# Mutating an antibody Fv against FK506-binding protein 2

The target is the FKBP-type PPIase domain of Kluyveromyces lactis FK506-binding protein 2: GDVVSVHYTGKLRDSGEIFDSSYNRGVPIQFKLGYSQVISGWDQGILGMCIGEGRTLHIPSELGYGSRGAGSVIPPDADLIFETELVDIQ

The starting Fv, with heavy (HC) and light (LC) chains each numbered sequentially: VH: QVQLVQSGAEVKKPGASVKVSCKASGYTFTDFEIHWVRQAPGQGLEWMGRIFAKSGDTKYAPRLQDRVTMTRDTSTSTVYMELSSLRSEDTAVYYCARGTLYGVDYWGQGTTVTVSS VL: DVVMTQSPLSLPVTLGQPASISCKSSQSLEDDQGNSHLNWFQQRPGQSPRRLIYWGSNRASGVPDRFSGSGSGTDFTLKISRVEAEDVGVYYCMQLDYSSSTFGQGTRLEIK

Nothing here is measured; all structures and effects on binding are computed predictions.

1. The variant with HC Asp31→Gln and LC Tyr98→Phe is predicted to bind less tightly than the starting design, which remains the baseline. In CDR-H1, Gln31 keeps the aspartate's packing against target Ile18 and its hydrogen bond to Asn24. In CDR-L3, Phe98 keeps a backbone hydrogen bond with target Gly71 and contact with Pro75, but loses Ser72, Val73 and Ile74. That thinner coverage may explain the drop, though neither mutation is tested alone.

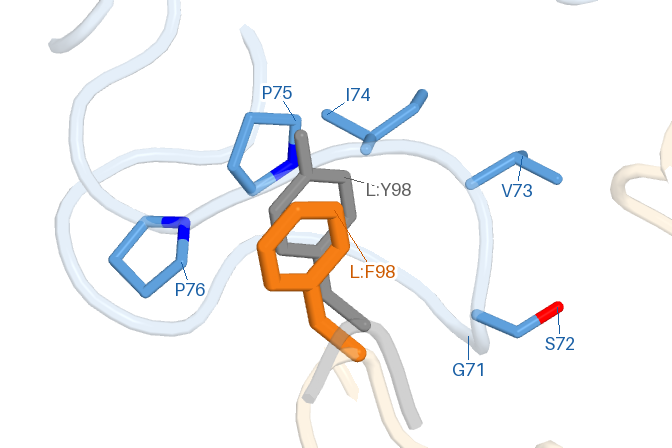
LC Tyr98→Phe beside target Gly71 to Pro76, with the old side chain gray, the new one orange and target residues blue. Dashes in these pictures mark polar contacts in a single prediction; only those that persist from model to model count as bonds in the text.

2. The model suggests that HC Asp31→Leu leaves affinity far lower than before. The aspartate rests against target Ile18 and hydrogen-bonds to Asn24, whereas the variant cannot be placed reliably on the target. A leucine side chain cannot make that bond, so this site may need a polar group.

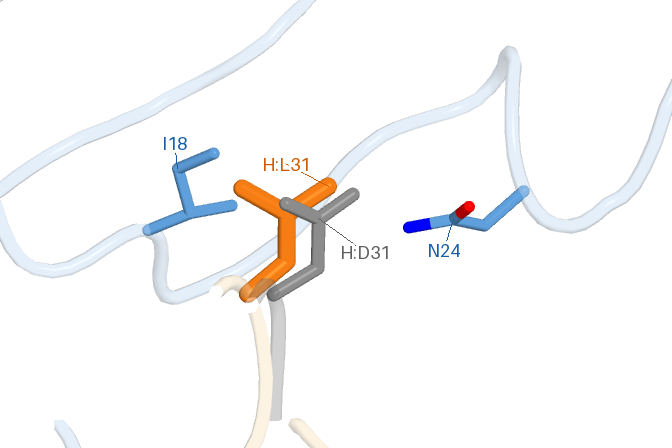
HC Asp31→Leu, laid onto the baseline pose, near target Ile18 and Asn24.

3. With HC Glu33→Arg in place, the binder is predicted to underperform the baseline by a wide margin. This CDR-H1 glutamate hydrogen-bonds to target Ser72 and lies against Val73; with arginine, no dependable complex emerges. A longer, positive side chain that donates hydrogen bonds is plausibly a poor substitute for an acceptor here.

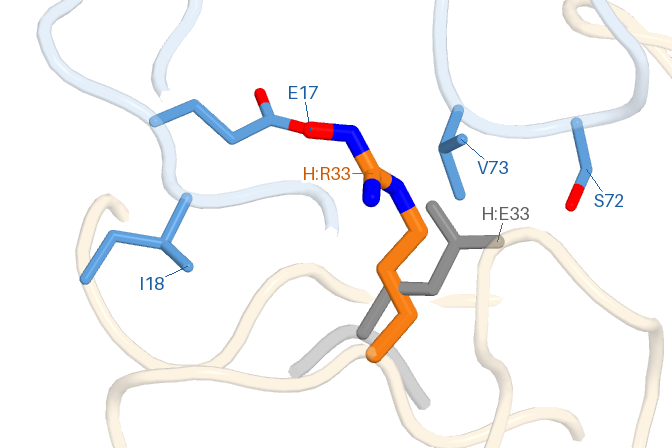
HC Glu33→Arg with target Glu17, Ile18, Ser72 and Val73.

4. The sequence containing LC Tyr98→Trp binds more tightly in the prediction and becomes the baseline. Tryptophan preserves the backbone bond with target Gly71 and the packing against Val73, Ile74 and Pro75, while trading Ser72 for Pro76. Its broad indole ring probably makes a better cover for this nonpolar stretch of loop. Because the mutation comes alone, the gain can be assigned to it.

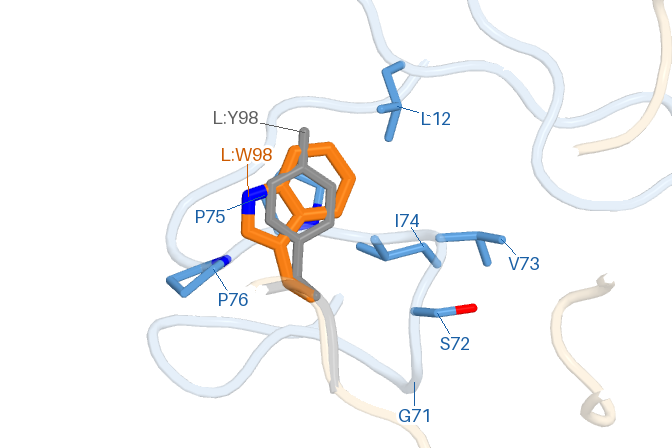
LC Tyr98→Trp with target Leu12 and Gly71 to Pro76.

5. If HC Phe52→Asn and LC Leu29→Gly are applied, binding is expected to go down. In CDR-H2, Asn52 exchanges the ring's packing against target Glu17 and Val73 for a hydrogen bond to Glu17. In CDR-L1, Gly29 loses the leucine's glancing contact with target Arg68. Elsewhere, HC Arg50 gains packing against target Ser72, but HC Leu101 leaves target Ala70, and backbone hydrogen bonds disappear between HC Ser55 and target Glu17 and between LC Ser28 and target Arg68. A flexible glycine may loosen its loop, although either mutation could be responsible. Neither is kept.

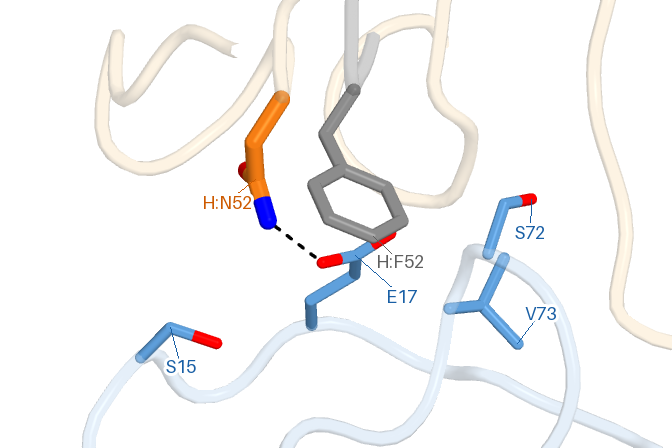
HC Phe52→Asn with target Ser15, Glu17, Ser72 and Val73.

6. Once HC Phe52→Met, LC Asp31→Tyr and LC Asp97→His are made, the modelled interaction is weakened, so the baseline stands. Met52 still meets target Glu17 and Val73, and His97, like the aspartate, only skims Gly71 and Ser72. LC Leu96 gains contact with target Gly71. In CDR-L1, Tyr31 keeps target Ala70 but leaves Tyr65 for Arg68 and Gly69. Losing Tyr65 could be the cost, but this design cannot separate the three mutations.

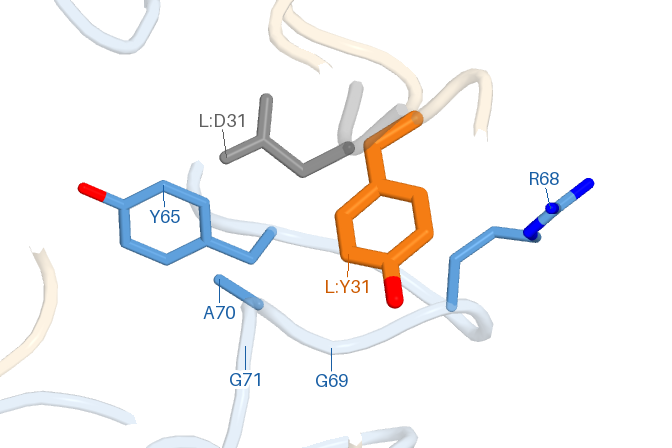
LC Asp31→Tyr with target Tyr65 and Arg68 to Gly71.

7. The variant with HC Arg50→Ser and LC Leu96→Val is predicted to bind far less tightly than the baseline. Arg50, in CDR-H2, hydrogen-bonds to the backbone of target Ser72, and Leu96, in CDR-L3, presses against the same residue. The variant has no trustworthy binding position. Both replacements are shorter, so they may withdraw support from Ser72 on both chains at once.

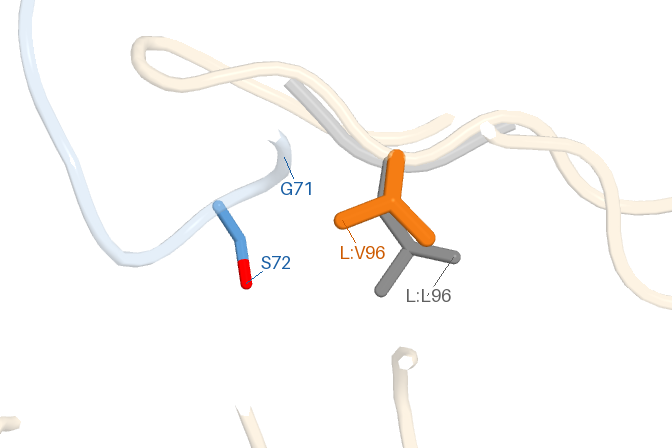
LC Leu96→Val, laid onto the baseline pose, near target Gly71 and Ser72.

8. The model suggests that HC Glu33→Asp with LC Glu30→Pro leaves affinity much lower than before. In the baseline, HC Glu33 hydrogen-bonds to target Ser72, and LC Glu30 makes a backbone hydrogen bond to target Arg68. The new complex is too uncertain to read. Aspartate may be too short to reach the serine, or proline may distort the CDR-L1 backbone, or both.

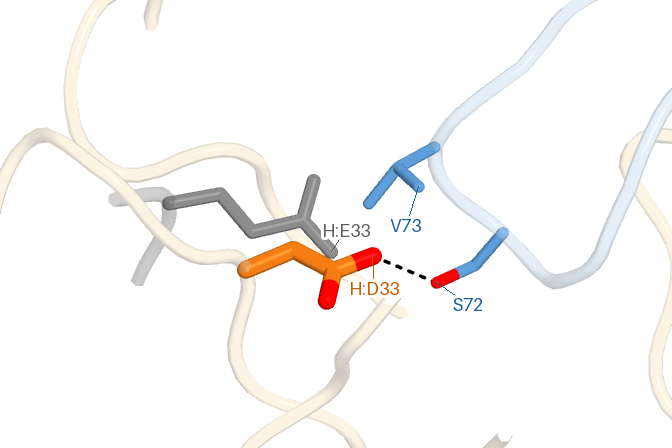
HC Glu33→Asp with target Ser72 and Val73.

9. With HC Asp57→Asn and LC Asp32→Asn in place, the binder is predicted to outperform the baseline, and both mutations are carried forward. LC Asp32 only brushes target Tyr65 to Arg68, whereas Asn32 packs against Tyr65 and hydrogen-bonds to the backbone of Gly64 and Tyr65. An amide can donate to backbone carbonyls, which a carboxylate cannot. In CDR-H2, Asn57 still grazes target Ser15 and now also Glu17. Asp57 sits near that glutamate in the starting design, so removing its charge may ease repulsion. The credit belongs to the pair.

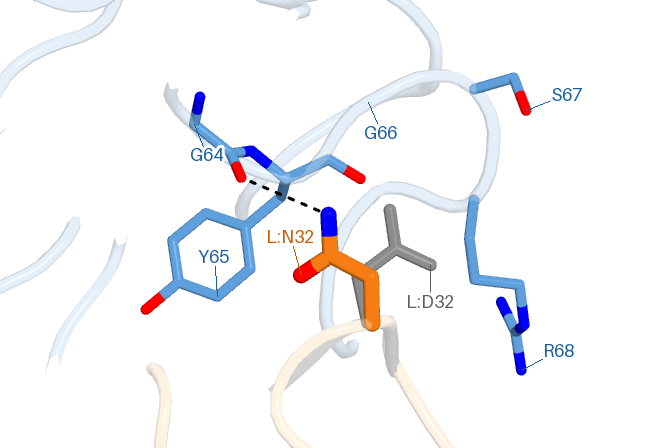
LC Asp32→Asn with target Gly64 to Arg68.

10. The sequence containing LC Ser36→Asn binds with about the same computed tightness. Neither side chain at this CDR-L1 position makes lasting contact with the target, which probably explains the indifference. The baseline keeps serine.

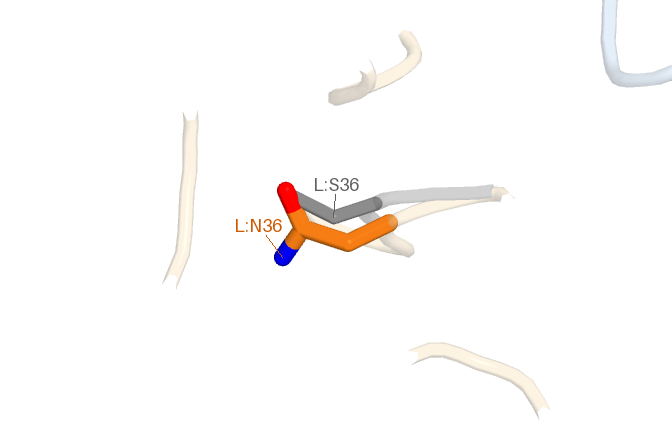
LC Ser36→Asn, with no target residue near enough to draw.

11. If HC Glu33→Gln, HC Phe52→His and HC Val104→Leu are applied, binding is expected to go up, and this design becomes the baseline. Gln33 retains the hydrogen bond to target Ser72 and contact with Val73, and now also packs against Ser72 and bonds to its backbone. Glutamine has glutamate's reach but can both donate and accept, which may suit this serine. His52 stays against target Glu17 and gives up Val73 for a hydrogen bond to the Ile18 backbone. In CDR-H3, position 104 has no persistent target contact before or after, and HC Leu101 loses target Ile74. No single mutation can claim the gain.

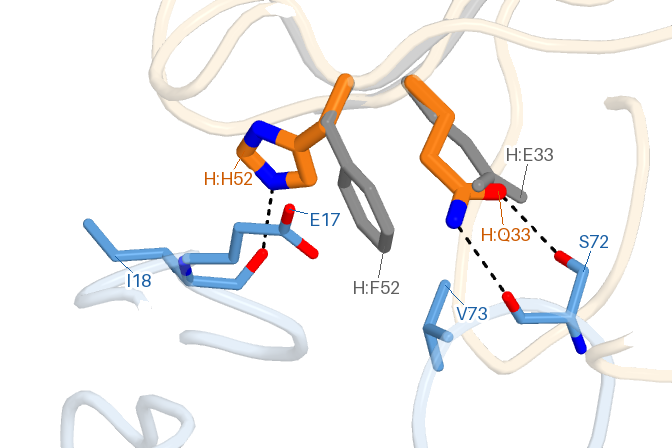
HC Glu33→Gln and HC Phe52→His with target Glu17, Ile18, Ser72 and Val73.

12. Once LC Ser99→Glu is made, the predicted interaction stays much as in the baseline. Although it adjoins LC Trp98 in CDR-L3, position 99 does not steadily engage the target with either side chain, so the new charge seems to have little to act on. It is not adopted.

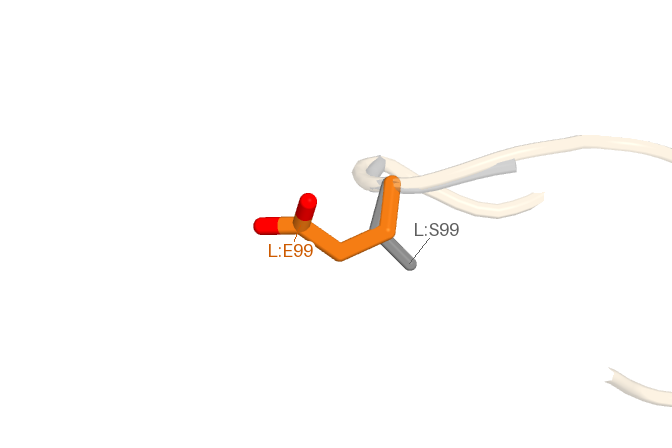
LC Ser99→Glu, with no target residue close enough to show.

13. The HC Ser55→Thr variant is expected to bind about as well as the baseline. Both CDR-H2 residues offer a hydroxyl, and both touch and hydrogen-bond to target Glu17. HC Lys54 gains a bond to the backbone of target Gly16, without evident benefit. Serine stays.

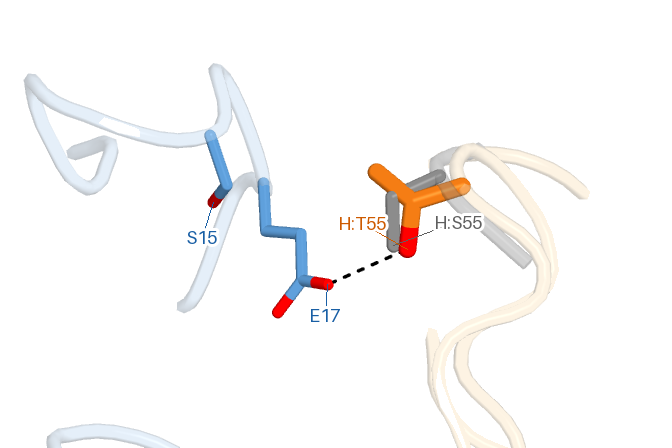
HC Ser55→Thr with target Ser15 and Glu17.

14. The model suggests that HC Lys54→His leaves affinity roughly where it was. Histidine settles against target Gly16, which the lysine only grazes. A glycine offers little surface to bury, perhaps too little to matter, and the baseline is unchanged.

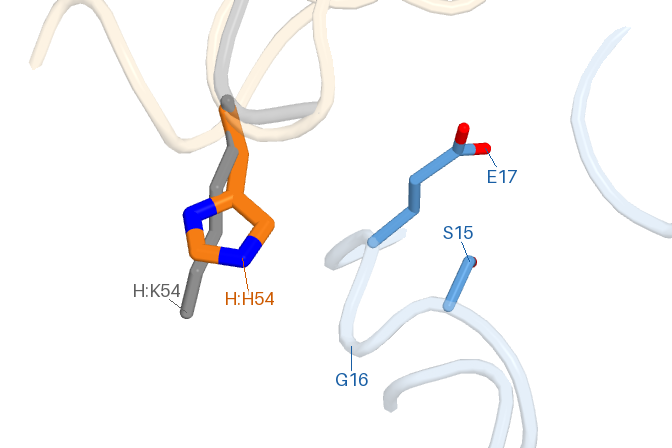
HC Lys54→His with target Ser15, Gly16 and Glu17.

15. With HC His52→Asn in place, the binder roughly matches the baseline in the prediction. Asparagine keeps the packing against target Glu17 but loses the bond to the Ile18 backbone, while HC Arg50 gains contact with target Ser72. Neither that bond nor a ring appears essential in this background, which cautions against blaming Asn52 alone for design 5. Histidine is retained.

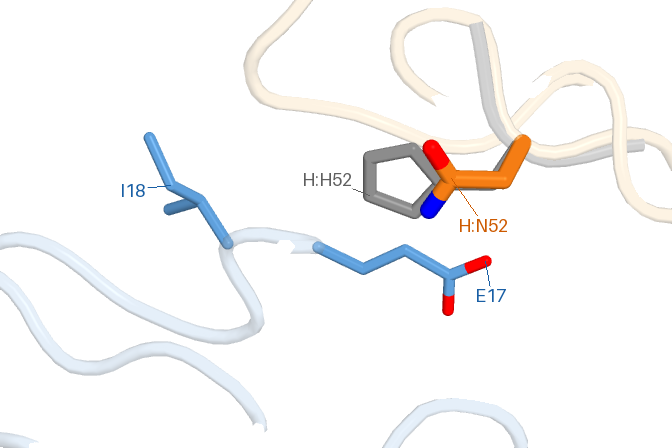
HC His52→Asn with target Glu17 and Ile18.

16. The sequence containing HC Thr100→Leu, LC Leu96→Tyr and LC Trp98→Met binds far more loosely in the model, and in a different orientation. In CDR-H3, Thr100 lightly touches target Ser72 and Val73, whereas Leu100 lies against Ile18 to Ser21 and Asn24. Tyr96 loses the leucine's hold on target Ser72. Met98 meets target Phe19, abandoning the tryptophan's bond with Gly71 and its packing against Leu12 and Val73 to Pro76. The new contacts apparently cannot replace the grip on that loop, though which mutation drives the shift is unresolved. All three are discarded.

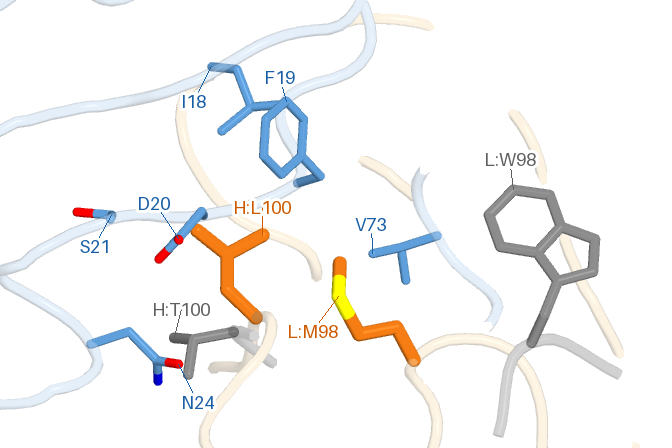
LC Trp98→Met and HC Thr100→Leu, with the old binder laid onto the new pose, near target Ile18 to Ser21, Asn24 and Val73.

17. If HC Phe32→Gln and HC Tyr102→Phe are applied, binding is predicted to fall, and neither is kept. In CDR-H1, Gln32 scarcely reaches target Asn24, against which the phenylalanine rests. In CDR-H3, Phe102 lies against target Arg25 but loses the tyrosine's hydrogen bonds to Asp20 and Arg25 and its packing against Asp20. HC Leu101 also loses target Ala70. The missing hydroxyl is a plausible cause, but the lost ring at position 32 may contribute.

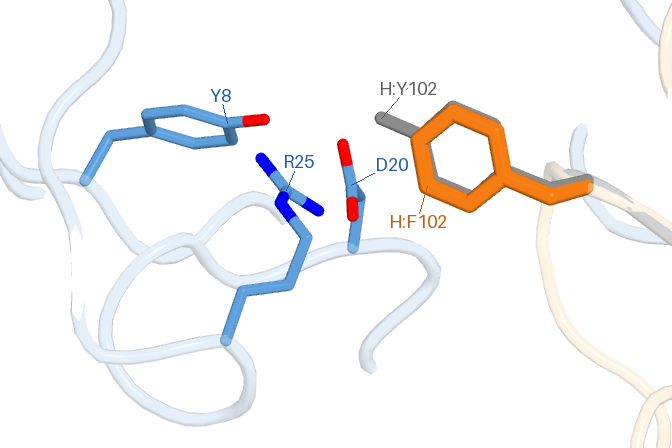
HC Tyr102→Phe with target Tyr8, Asp20 and Arg25.

The best overall is design 11, predicted to bind far better than the start. It carries HC Glu33→Gln, Phe52→His, Asp57→Asn and Val104→Leu, together with LC Asp32→Asn and Tyr98→Trp.

Its sequence is: VH: QVQLVQSGAEVKKPGASVKVSCKASGYTFTDFQIHWVRQAPGQGLEWMGRIHAKSGNTKYAPRLQDRVTMTRDTSTSTVYMELSSLRSEDTAVYYCARGTLYGLDYWGQGTTVTVSS VL: DVVMTQSPLSLPVTLGQPASISCKSSQSLEDNQGNSHLNWFQQRPGQSPRRLIYWGSNRASGVPDRFSGSGSGTDFTLKISRVEAEDVGVYYCMQLDWSSSTFGQGTRLEIK

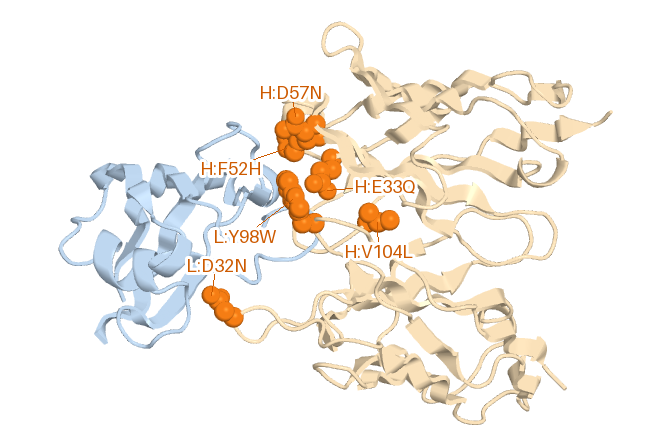
The whole final complex, with the target pale blue, the binder pale orange and side chains that differ from the start as orange spheres.

The predictions favor a binder that holds the target's Ala70 to Pro76 loop with both chains. A large aromatic at LC 98 has the clearest support, with tryptophan covering the loop's nonpolar end. Around target Ser72 and Val73, they favor glutamine's length and hydrogen bonding at HC 33, with HC Arg50 and LC Leu96 retained, although this evidence comes from combined mutations. HC Leu101 and LC His37 add packing along the same loop.

Around that core, the favored side chains are largely polar: HC Asp31 at target Asn24, backed by the ring of HC Phe32; the hydroxyl of HC Tyr102 at target Asp20 and Arg25; and amides at LC 32 and 33 for the target backbone at Gly64, Tyr65 and Ile39. Near target Glu17, the best design offers neutral hydrogen-bonding partners in HC Ser55 and Asn57. HC 52, 54 and 55 and LC 36 and 99 each tolerate a substitution without predicted gain.

The predictions argue most directly against leucine at HC 31 and arginine at HC 33. They also disfavor combinations that shorten the side chains around target Ser72, shrink LC 98, or put glycine at LC 29, proline at LC 30 or tyrosine at LC 31.